How can an antibody grip a surface that offers mostly loops, polar side chains and exposed backbone, with only a few nonpolar groups? This site on protein RfbJ from Shigella flexneri poses that problem: polar groups buried by a binder need new partners to replace water. Every structure and binding effect described here is computed, not measured.

Target: MYHSFNIAVIIPCYNEQKAIAKVINDFKTNIPTASIYVFDNNSTDSTAQVAEDAGATVHSVPLKGKGNVVRRMFSDVDADIYLMVDGDDTYDASSAPEMINHLIKNQLDMVVGCRQENGDQNTYRKGHR

Starting antibody Fv: VH: QVQLQESGPGLVKPSETLSLTCTVSGFSVRNRHWHWVRQAPGKGLEWLGVIYNDVLTEYNTPFTSRLTISVDTSKNQFSLKLSSVTAADTAVYYCARQRNAALDHWGQGTLVTVSS VL: EIVLTQSPDFQSVTPKEKVTITCRASQSVSFLLHWYQQKPDQSPKLLIKHTDELESGIPSRFSGSGSGTDFTLTINSLEAEDAATYYCQQSFSLPSTFGQGTKLEIK

Backbone model:
């Protein structure tokens, strides 16, 4: 059922050149119908280039903070469901399909995820219908 | 403001390939889900397939061996190719945009007749 | 594949009357059932998504209800311009499927 919705995976990132490709590929594998966006916080390493090479759309977000990423994702990315995950490879992407289907089944438009031992996810829905 | 417009030959010979293009204006074709639906004269709507995010496709079972859907981001278009057509493929073909699980914008439709 | 069966196939109706069209799914589609209107020689137009959510610009005389396998489209006070064929569609499972259609004509 999640295949019927445009899902954006939003990855805020600073200096994660070693982890970012694996994070992108894990979400491509587990949610193949999703679009993947990296929001780069002025990384000084190869993070942006590695992310582009792995198939993500990269956006620059010079101001720090999750609030700035949330504002920019709604401004720059058009999707039905937004899934925000950390770029440090601490989240288990294999659990994302079940969480998204749970959101849809319960007709929840936004889920605020939390970090756990193996990673956190935040799910956001753009606005109003 | 968002508009979809189908284009392609209105007449195709049996055994040949039906080829249609949907031109999208007012909205980017990239990173969205695009559908093809057809309607034989006097009949109902038949879902053909979808392309997810420019590359991943799913086709209705009868068409899996004959149907190809693709995206051209440089032209802001997506396309349908249906090989080995017969008279049964005569229909109006629609392109459509998916938003929140529904098809919220449709093209005008183009009639394709399969005839010698 | 999920089969959607609409009822009735055809109905001749009088303006100002209430019209009810049903759509029955062969298995649950949750709330992912949508209604389209198609006037002669036109493309389909989305009326209602997610069972009961009226699409922007659609008159409030249209409403949807139901869940799971049994769904209803209601036109509360029919107008002449509502003469059309109506289709339900499920997007819960691939392949996506449409009902066979319900044609409304004005008496």
């Amino acid at each position: 059922m999640y295949h019927s919705f445009n899902i954006a995976v939003i990855i805020p990132c600073y200096n994660e050149q070693k982890a970012i490709a694996k994070v992108i590929n894990d979400f491509k594998t587990n949610i193949p119908t999703a679009s993947i966006y990296v929001f780069d916080n002025n990384s000084t390493d190869s993070t942006a280039q590695v992310a582009e090479d792995a198939g993500a759309t990269v956006h620059s977000v010079p101001l720090k903070g999750k609030g700035n990423v949330v504002r920019r994702m709604f401004s720059d990315v058009d999707a039905d469901i937004y899934l925000m995950v950390d770029g440090d490879d601490t989240y288990d992407a294999s659990s994302a399909p079940e969480m998204i289907n749970h959101l849809i089944k319960n007709q929840l438009d936004m889920v605020v995820g939390c970090r756990q031992e193996n990673g956190d996810q935040n799910t956001y829905r753009k606005g109003h219908r | 403001q968002v508009q979809l417009q189908e284009s392609g030959p209105g007449l195709v010979k049996p055994s040949e390939t039906l080829s249609l293009t949907c031109t999208v204006s007012g909205f980017s074709v990239r990173n969205r889900h695009w559908h093809w639906v057809r309607q034989a004269p006097g009949k109902g709507l038949e879902w053909l397939g979808v392309i997810y995010n420019d590359v991943l496709t799913e086709y209705n079972t009868p068409f899996t061996s004959r149907l190809t859907i693709s995206v051209d981001t440089s032209k802001n278009q997506f396309s349908l190719k249906l090989s080995s057509v017969t008279a049964a493929d005569t229909a109006v073909y629609y392109c459509a945009r998916q938003r929140n699980a529904a098809l919220d914008h449709w093209g005008q439709g183009t009639l394709v007749t399969v005839s010698s | 594949e999920i089969v959607l069966t609409q009822s009735p196939d055809f109905q001749s109706v009088t303006p100002k009357e209430k019209v009810t069209i049903t759509c029955r799914a062969s298995q649950s589609v949750s709330f992912l059932l949508h209604w389209y209107q198609q006037k002669p020689d036109q493309s389909p137009k989305l009326l209602i998504k997610h069972t009961d959510e009226l699409e922007s610009g659609i008159p409030s005389r249209f409403s949807g209800s139901g869940s799971g396998t049994d769904f209803t489209l209601t036109i509360n006070s029919l107008e002449a311009e509502d003469a059309a064929t109506y289709y339900c569609q499920q997007s819960f499972s691939l392949p996506s499927t449409f009902g066979q259609g319900t044609k409304l004509e004005i008496k």

Numbering is sequential along each chain. Each mutant is built on and compared with the current lead, initially this Fv.

## Mutant 1

What follows from tyrosine in place of light-chain Phe31 and aspartate in place of light-chain Glu53?

Result: Predicted binding is about the same, and neither change is kept. In CDR-L1, tyrosine preserves packing against target Ile104 and Gln107 and adds a hydrogen bond to the Ile104 backbone. Position 53 has no steady contact, while heavy-chain Arg99 loses its salt bridge to target Asp78.

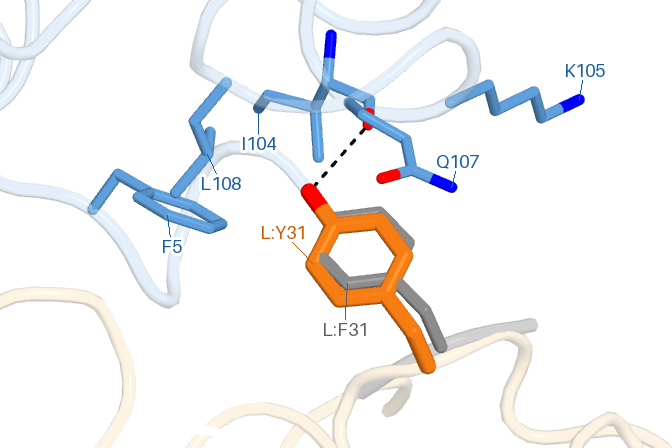
Tyrosine (orange) in place of light-chain Phe31 (gray), with target Ile104 and Gln107 (blue). Dashes in these pictures mark polar contacts in a single prediction; some don't hold up in repeat predictions, and the text doesn't count them.

## Mutant 2

How does glutamine in place of heavy-chain Asn53 fare with tyrosine in place of light-chain His50?

Result: The predicted loss is large. In CDR-H2, Asn53 hydrogen-bonds to target Thr33, Ala34 and Ser35, while His50 grazes target Phe5. The mutant cannot be placed reliably, leaving the cause unresolved.

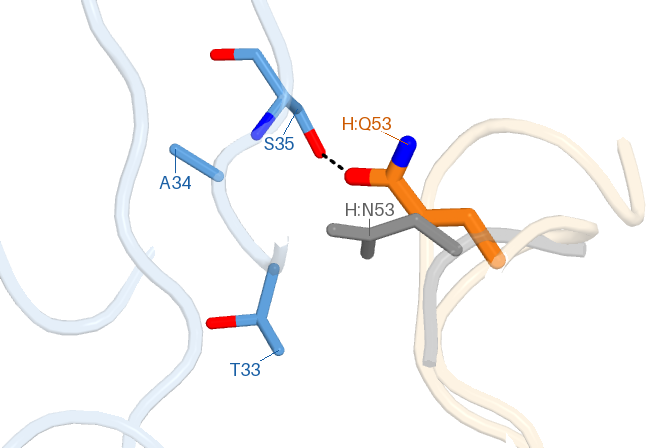
Glutamine in place of heavy-chain Asn53, with target Thr33, Ala34 and Ser35.

## Mutant 3

What about methionine in place of light-chain His50 and tyrosine in place of light-chain Ser93?

Result: This scores slightly below the current lead. Methionine packs against target Phe5, but tyrosine, like serine, only brushes target His3. Heavy-chain Asn100 loses its packing against target Asp80; the contacts offer no clear explanation.

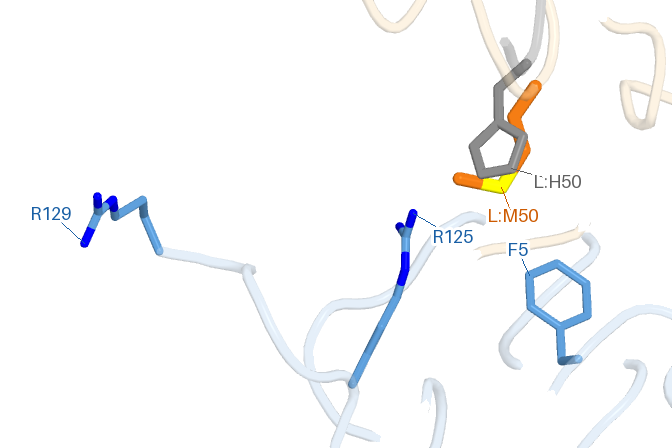
Methionine in place of light-chain His50, with target Phe5, Arg125 and Arg129.

## Mutant 4

What comes of glycine in place of heavy-chain Asn53 and leucine in place of heavy-chain Asn100?

Result: Predicted binding is probably worse. Leucine in CDR-H3 adds packing against target Phe5, but glycine gives up the hydrogen bonds to target Thr33, Ala34 and Ser35, which may cost more.

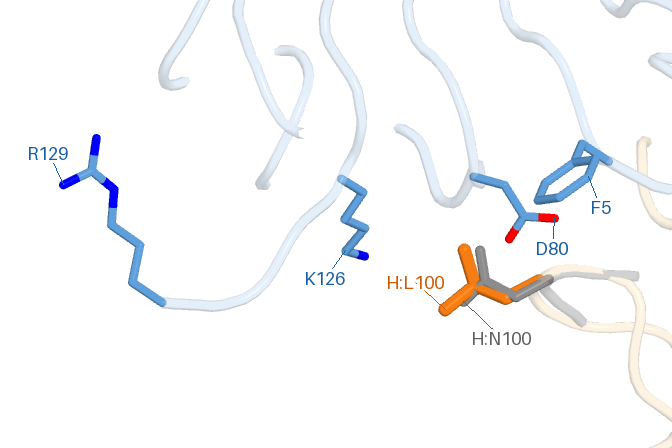
Leucine in place of heavy-chain Asn100, with target Phe5 and Asp80.

## Mutant 5

How do phenylalanine in place of heavy-chain Tyr52 and alanine in place of heavy-chain Asn100 perform?

Result: The calculation slightly disfavors them. Phenylalanine still rests against target His3 and Thr33. Alanine keeps the backbone hydrogen bond to target Asp80 but loses the packing there, possibly a small cost.

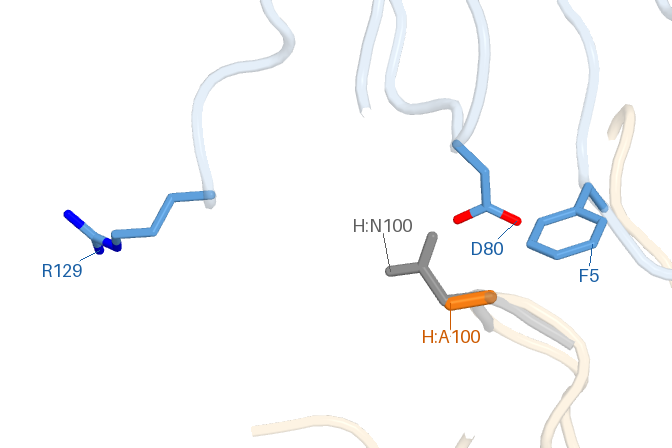
Alanine in place of heavy-chain Asn100, with target Phe5 and Asp80.

## Mutant 6

What happens with tyrosine in place of light-chain Phe31 and glutamate in place of light-chain Phe92?

Result: This mutant is predicted to bind better and becomes the current lead. Tyrosine hydrogen-bonds to the backbone of target Ile104 and extends its packing to Lys105. In CDR-L3, glutamate still packs against target Met1, and its backbone gains hydrogen bonds to Met1 and His3. Tyr31 brings no net gain in mutant 1, suggesting that Glu92 or the combination matters.

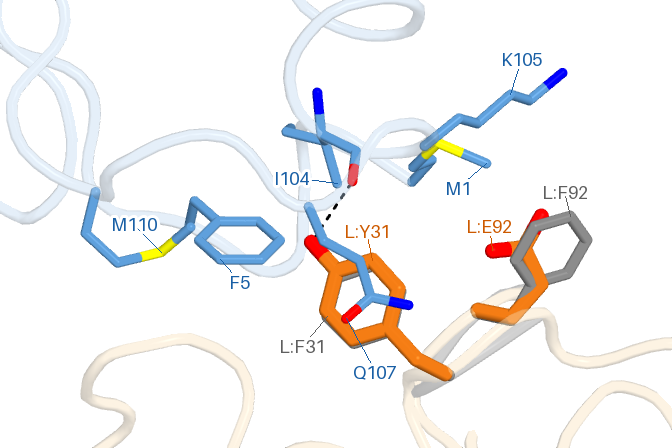
Tyrosine and glutamate in place of light-chain Phe31 and Phe92, with target Met1, Ile104 and Lys105.

## Mutant 7

What about tyrosine in place of heavy-chain His33 and proline in place of heavy-chain Asn100?

Result: The mutant is predicted to bind worse. Its pose shifts, and tyrosine in CDR-H1 contacts target Tyr2 and Thr33 but loses histidine's hydrogen bonds to target His3 and Asn6. Proline, lacking a backbone NH, loses the bond to target Asp80. Either could contribute.

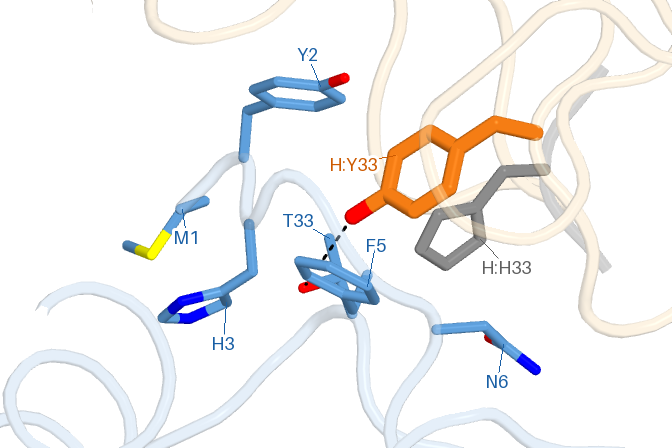
Tyrosine in place of heavy-chain His33, with target Tyr2, Asn6 and Thr33.

## Mutant 8

How does asparagine in place of heavy-chain Arg32 fare with isoleucine in place of heavy-chain Leu56?

Result: It scores about level with the current lead, which stays. Asparagine forfeits the salt bridge to target Asp78, and isoleucine retains contact with target Pro32 but not Thr33. That bridge appears dispensable.

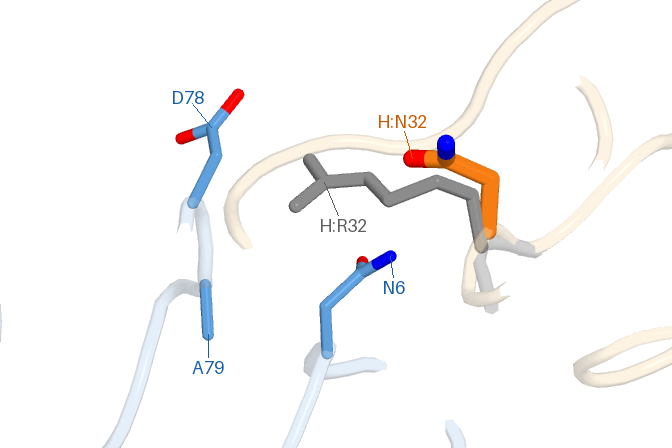
Asparagine in place of heavy-chain Arg32, with target Asn6 and Asp78.

## Mutant 9

What follows from asparagine in place of heavy-chain Gln98 and tryptophan in place of light-chain Ser96?

Result: A predicted gain makes this the current lead. The shorter asparagine in CDR-H3 keeps only the hydrogen bond to the backbone of target Ser4. Tryptophan, at a CDR-L3 position previously without steady contact, packs against Ser4 and hydrogen-bonds to it. The pair may enclose this small polar residue better, though neither change is tested alone.

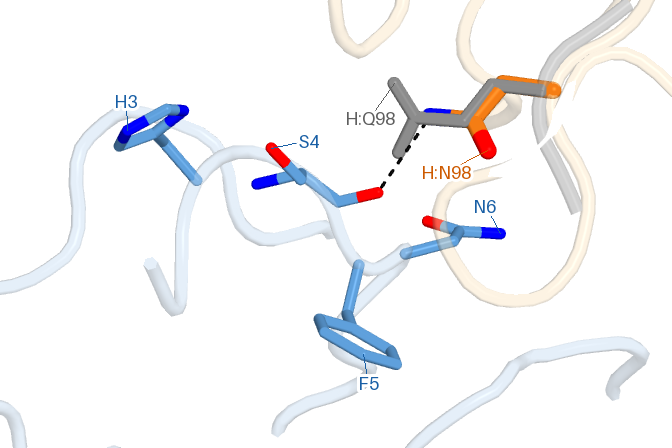
Asparagine in place of heavy-chain Gln98, with target Ser4 and Asn6.

## Mutant 10

What comes of phenylalanine in place of heavy-chain His33 and glycine in place of heavy-chain Ala101?

Result: The calculation strongly disfavors this mutant and finds no dependable pose. In the current lead, His33 lies against target Asn6, and Ala101 in CDR-H3 against target Ser4 and Phe5. Losing either histidine's polar ring or alanine's methyl could be responsible.

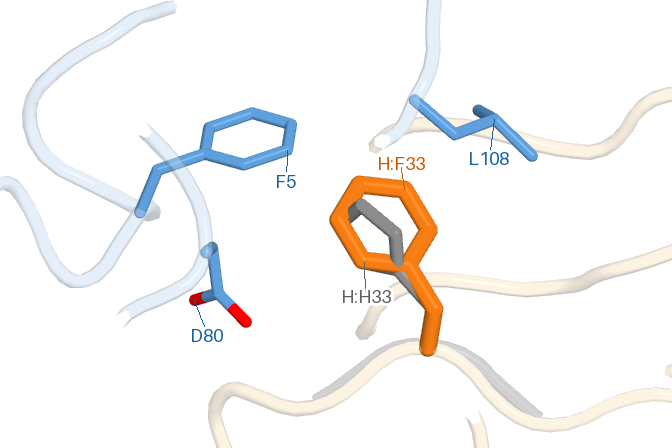
Phenylalanine in place of heavy-chain His33, with target Phe5, Asp80 and Leu108, and the current lead overlaid on the mutant's pose.

## Mutant 11

How do aspartate in place of heavy-chain Phe27 and leucine in place of heavy-chain Ala101 perform?

Result: The mutant is predicted to bind far more weakly, and its placement is uncertain. Phe27 in CDR-H1 packs against target Asp78, which might repel aspartate, while leucine might crowd target Ser4 and Phe5.

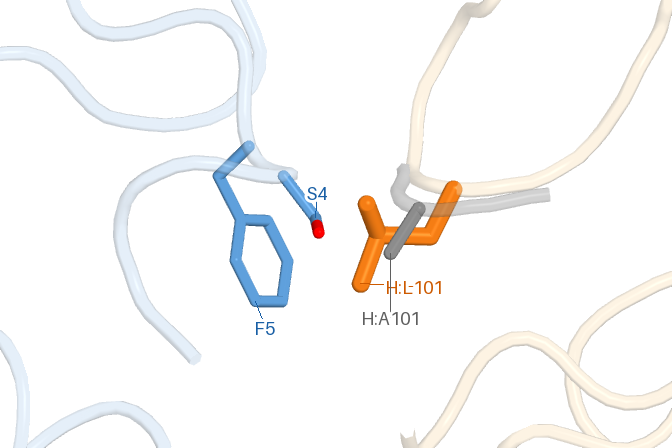
Leucine in place of heavy-chain Ala101, with target Ser4 and Phe5.

## Mutant 12

What happens with isoleucine in place of heavy-chain Arg32 and tyrosine in place of heavy-chain Asn53?

Result: Predicted binding hardly moves, so the current lead stands. Isoleucine stays against target Asn6 without arginine's salt bridges to Asp78 and Asp80. Tyrosine keeps the hydrogen bond to target Ala34 and spreads across Thr33 and Ser35, perhaps compensating.

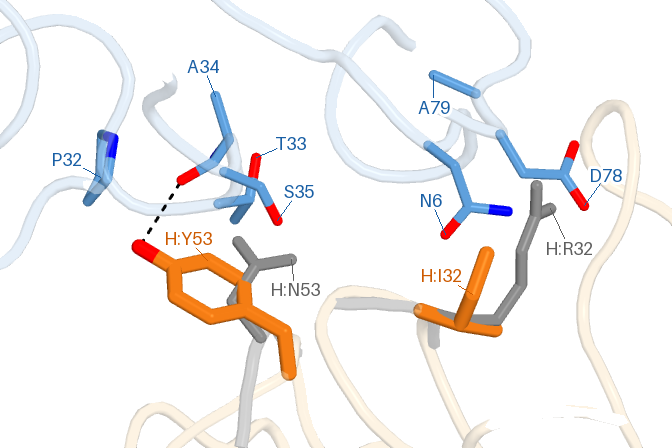
Isoleucine and tyrosine in place of heavy-chain Arg32 and Asn53, with target Asn6, Ala34 and Asp78.

## Mutant 13

What about serine in place of heavy-chain Asn53 and aspartate in place of heavy-chain Ala101?

Result: This scores far below the current lead. Serine loses the hydrogen bond to target Ala34. Aspartate bonds to the backbone of target Ser4 and Phe5, but burying a charge where a methyl sat may outweigh that.

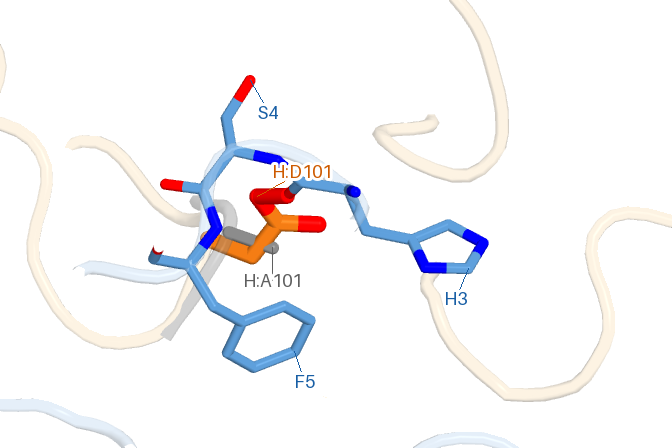
Aspartate in place of heavy-chain Ala101, with target His3, Ser4 and Phe5.

## Mutant 14

How does tyrosine in place of heavy-chain His33 fare with glutamine in place of heavy-chain Tyr52?

Result: The pair brings a predicted loss. Tyrosine extends contact beyond target Asn6 to His3, Ser4, Phe5 and Thr33, and glutamine adds a hydrogen bond to Thr33. However, heavy-chain Asn31 and Asn53 lose hydrogen bonds, suggesting that the larger ring may displace its neighbors.

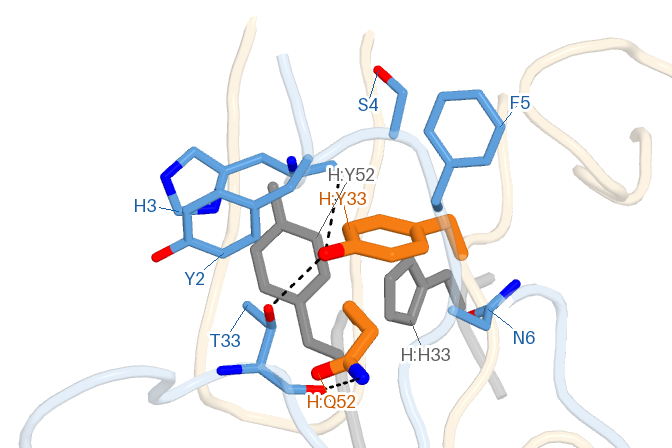
Tyrosine and glutamine in place of heavy-chain His33 and Tyr52, with target His3, Asn6 and Thr33.

## Mutant 15

What follows from glutamate in place of heavy-chain Asn31 and phenylalanine in place of light-chain Glu92?

Result: The prediction is essentially unchanged, and neither change is kept. Glu31 loses hydrogen bonds to target Ser35 and Tyr37 and approaches negatively charged Asp78; why this is tolerated is unclear. Phe92 keeps glutamate's contacts with target Met1, so a charge there seems unnecessary.

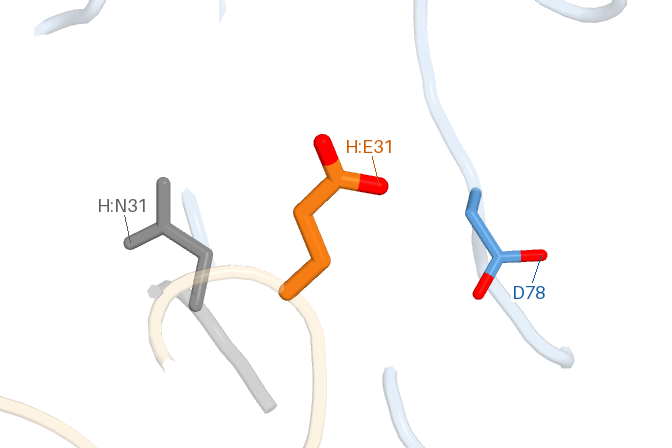
Glutamate in place of heavy-chain Asn31, with target Asp78, and the current lead overlaid on the mutant's pose.

## Mutant 16

What comes of phenylalanine in place of heavy-chain His33 and glycine in place of heavy-chain Arg99?

Result: Predicted binding is far worse, with no trustworthy pose. Glycine removes a positive charge near target Lys126 but may loosen CDR-H3. Phenylalanine, shared with mutant 10, may suit polar target Asn6 poorly.

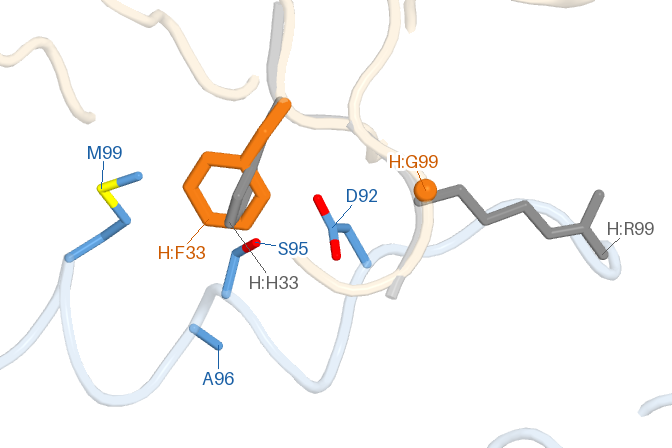
Phenylalanine and glycine in place of heavy-chain His33 and Arg99, with target Asp92, Ser95 and Met99, and the current lead overlaid on the mutant's pose.

## Mutant 17

How do serine in place of heavy-chain Asp54 and isoleucine in place of light-chain Ser30 perform?

Result: The mutant is slightly favored by the calculation and becomes the current lead. Position 54 has no steady contact either way, and isoleucine skims target Lys105 as well as Met1. The benefit may be indirect: heavy-chain His33 gains hydrogen bonds to the backbone of target His3 and Phe5, although other contacts disappear.

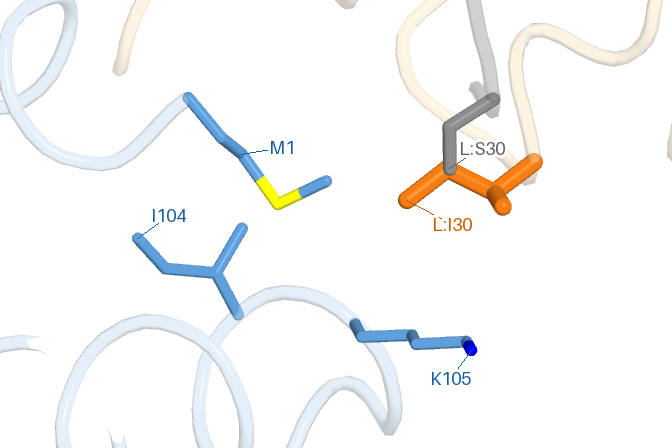
Isoleucine in place of light-chain Ser30, with target Met1, Ile104 and Lys105.

## What this target wants

Mutant 17 is the best design, predicted to bind far better than the start. It carries heavy-chain Ser54 and Asn98 and light-chain Ile30, Tyr31, Glu92 and Trp96.

Final design: VH: QVQLQESGPGLVKPSETLSLTCTVSGFSVRNRHWHWVRQAPGKGLEWLGVIYNSVLTEYNTPFTSRLTISVDTSKNQFSLKLSSVTAADTAVYYCARNRNAALDHWGQGTLVTVSS VL: EIVLTQSPDFQSVTPKEKVTITCRASQSVIYLLHWYQQKPDQSPKLLIKHTDELESGIPSRFSGSGSGTDFTLTINSLEAEDAATYYCQQSESLPWTFGQGTKLEIK

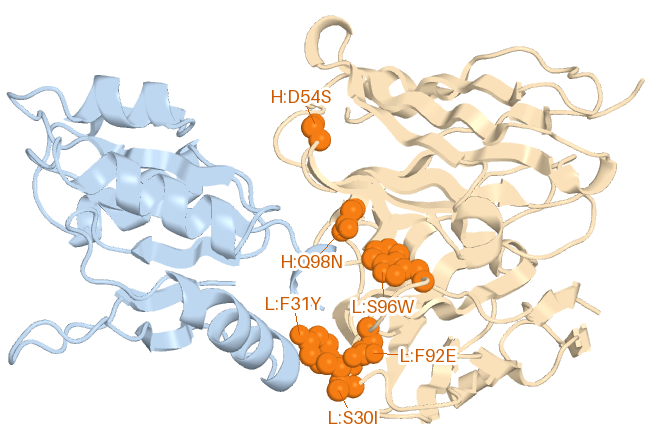
The final complex, with the target pale blue, the binder pale orange and changed side chains as orange spheres.

The predictions favor a close, partly polar fit around target His3 through Asn6. That means histidine at heavy-chain 33, a small alanine at heavy-chain 101, and heavy-chain Asn98 paired with light-chain Trp96, although the tryptophan's contact is not evident in the final model.

Around this center, they favor light-chain Tyr31 packing and hydrogen-bonding at target Ile104, together with light-chain 92, glutamate or possibly phenylalanine, against target Met1. They also favor heavy-chain Tyr52 against target Thr33, asparagine or tyrosine at heavy-chain 53 reaching the backbone of target Ala34, and heavy-chain Asn100 against target Asp80. The salt bridges of heavy-chain Arg32 appear optional.

On the heavy chain, the predictions argue against phenylalanine or tyrosine at 33, glycine, leucine or aspartate at 101, and glycine, serine or glutamine at 53. Because every mutant combines two changes, these preferences remain inferences.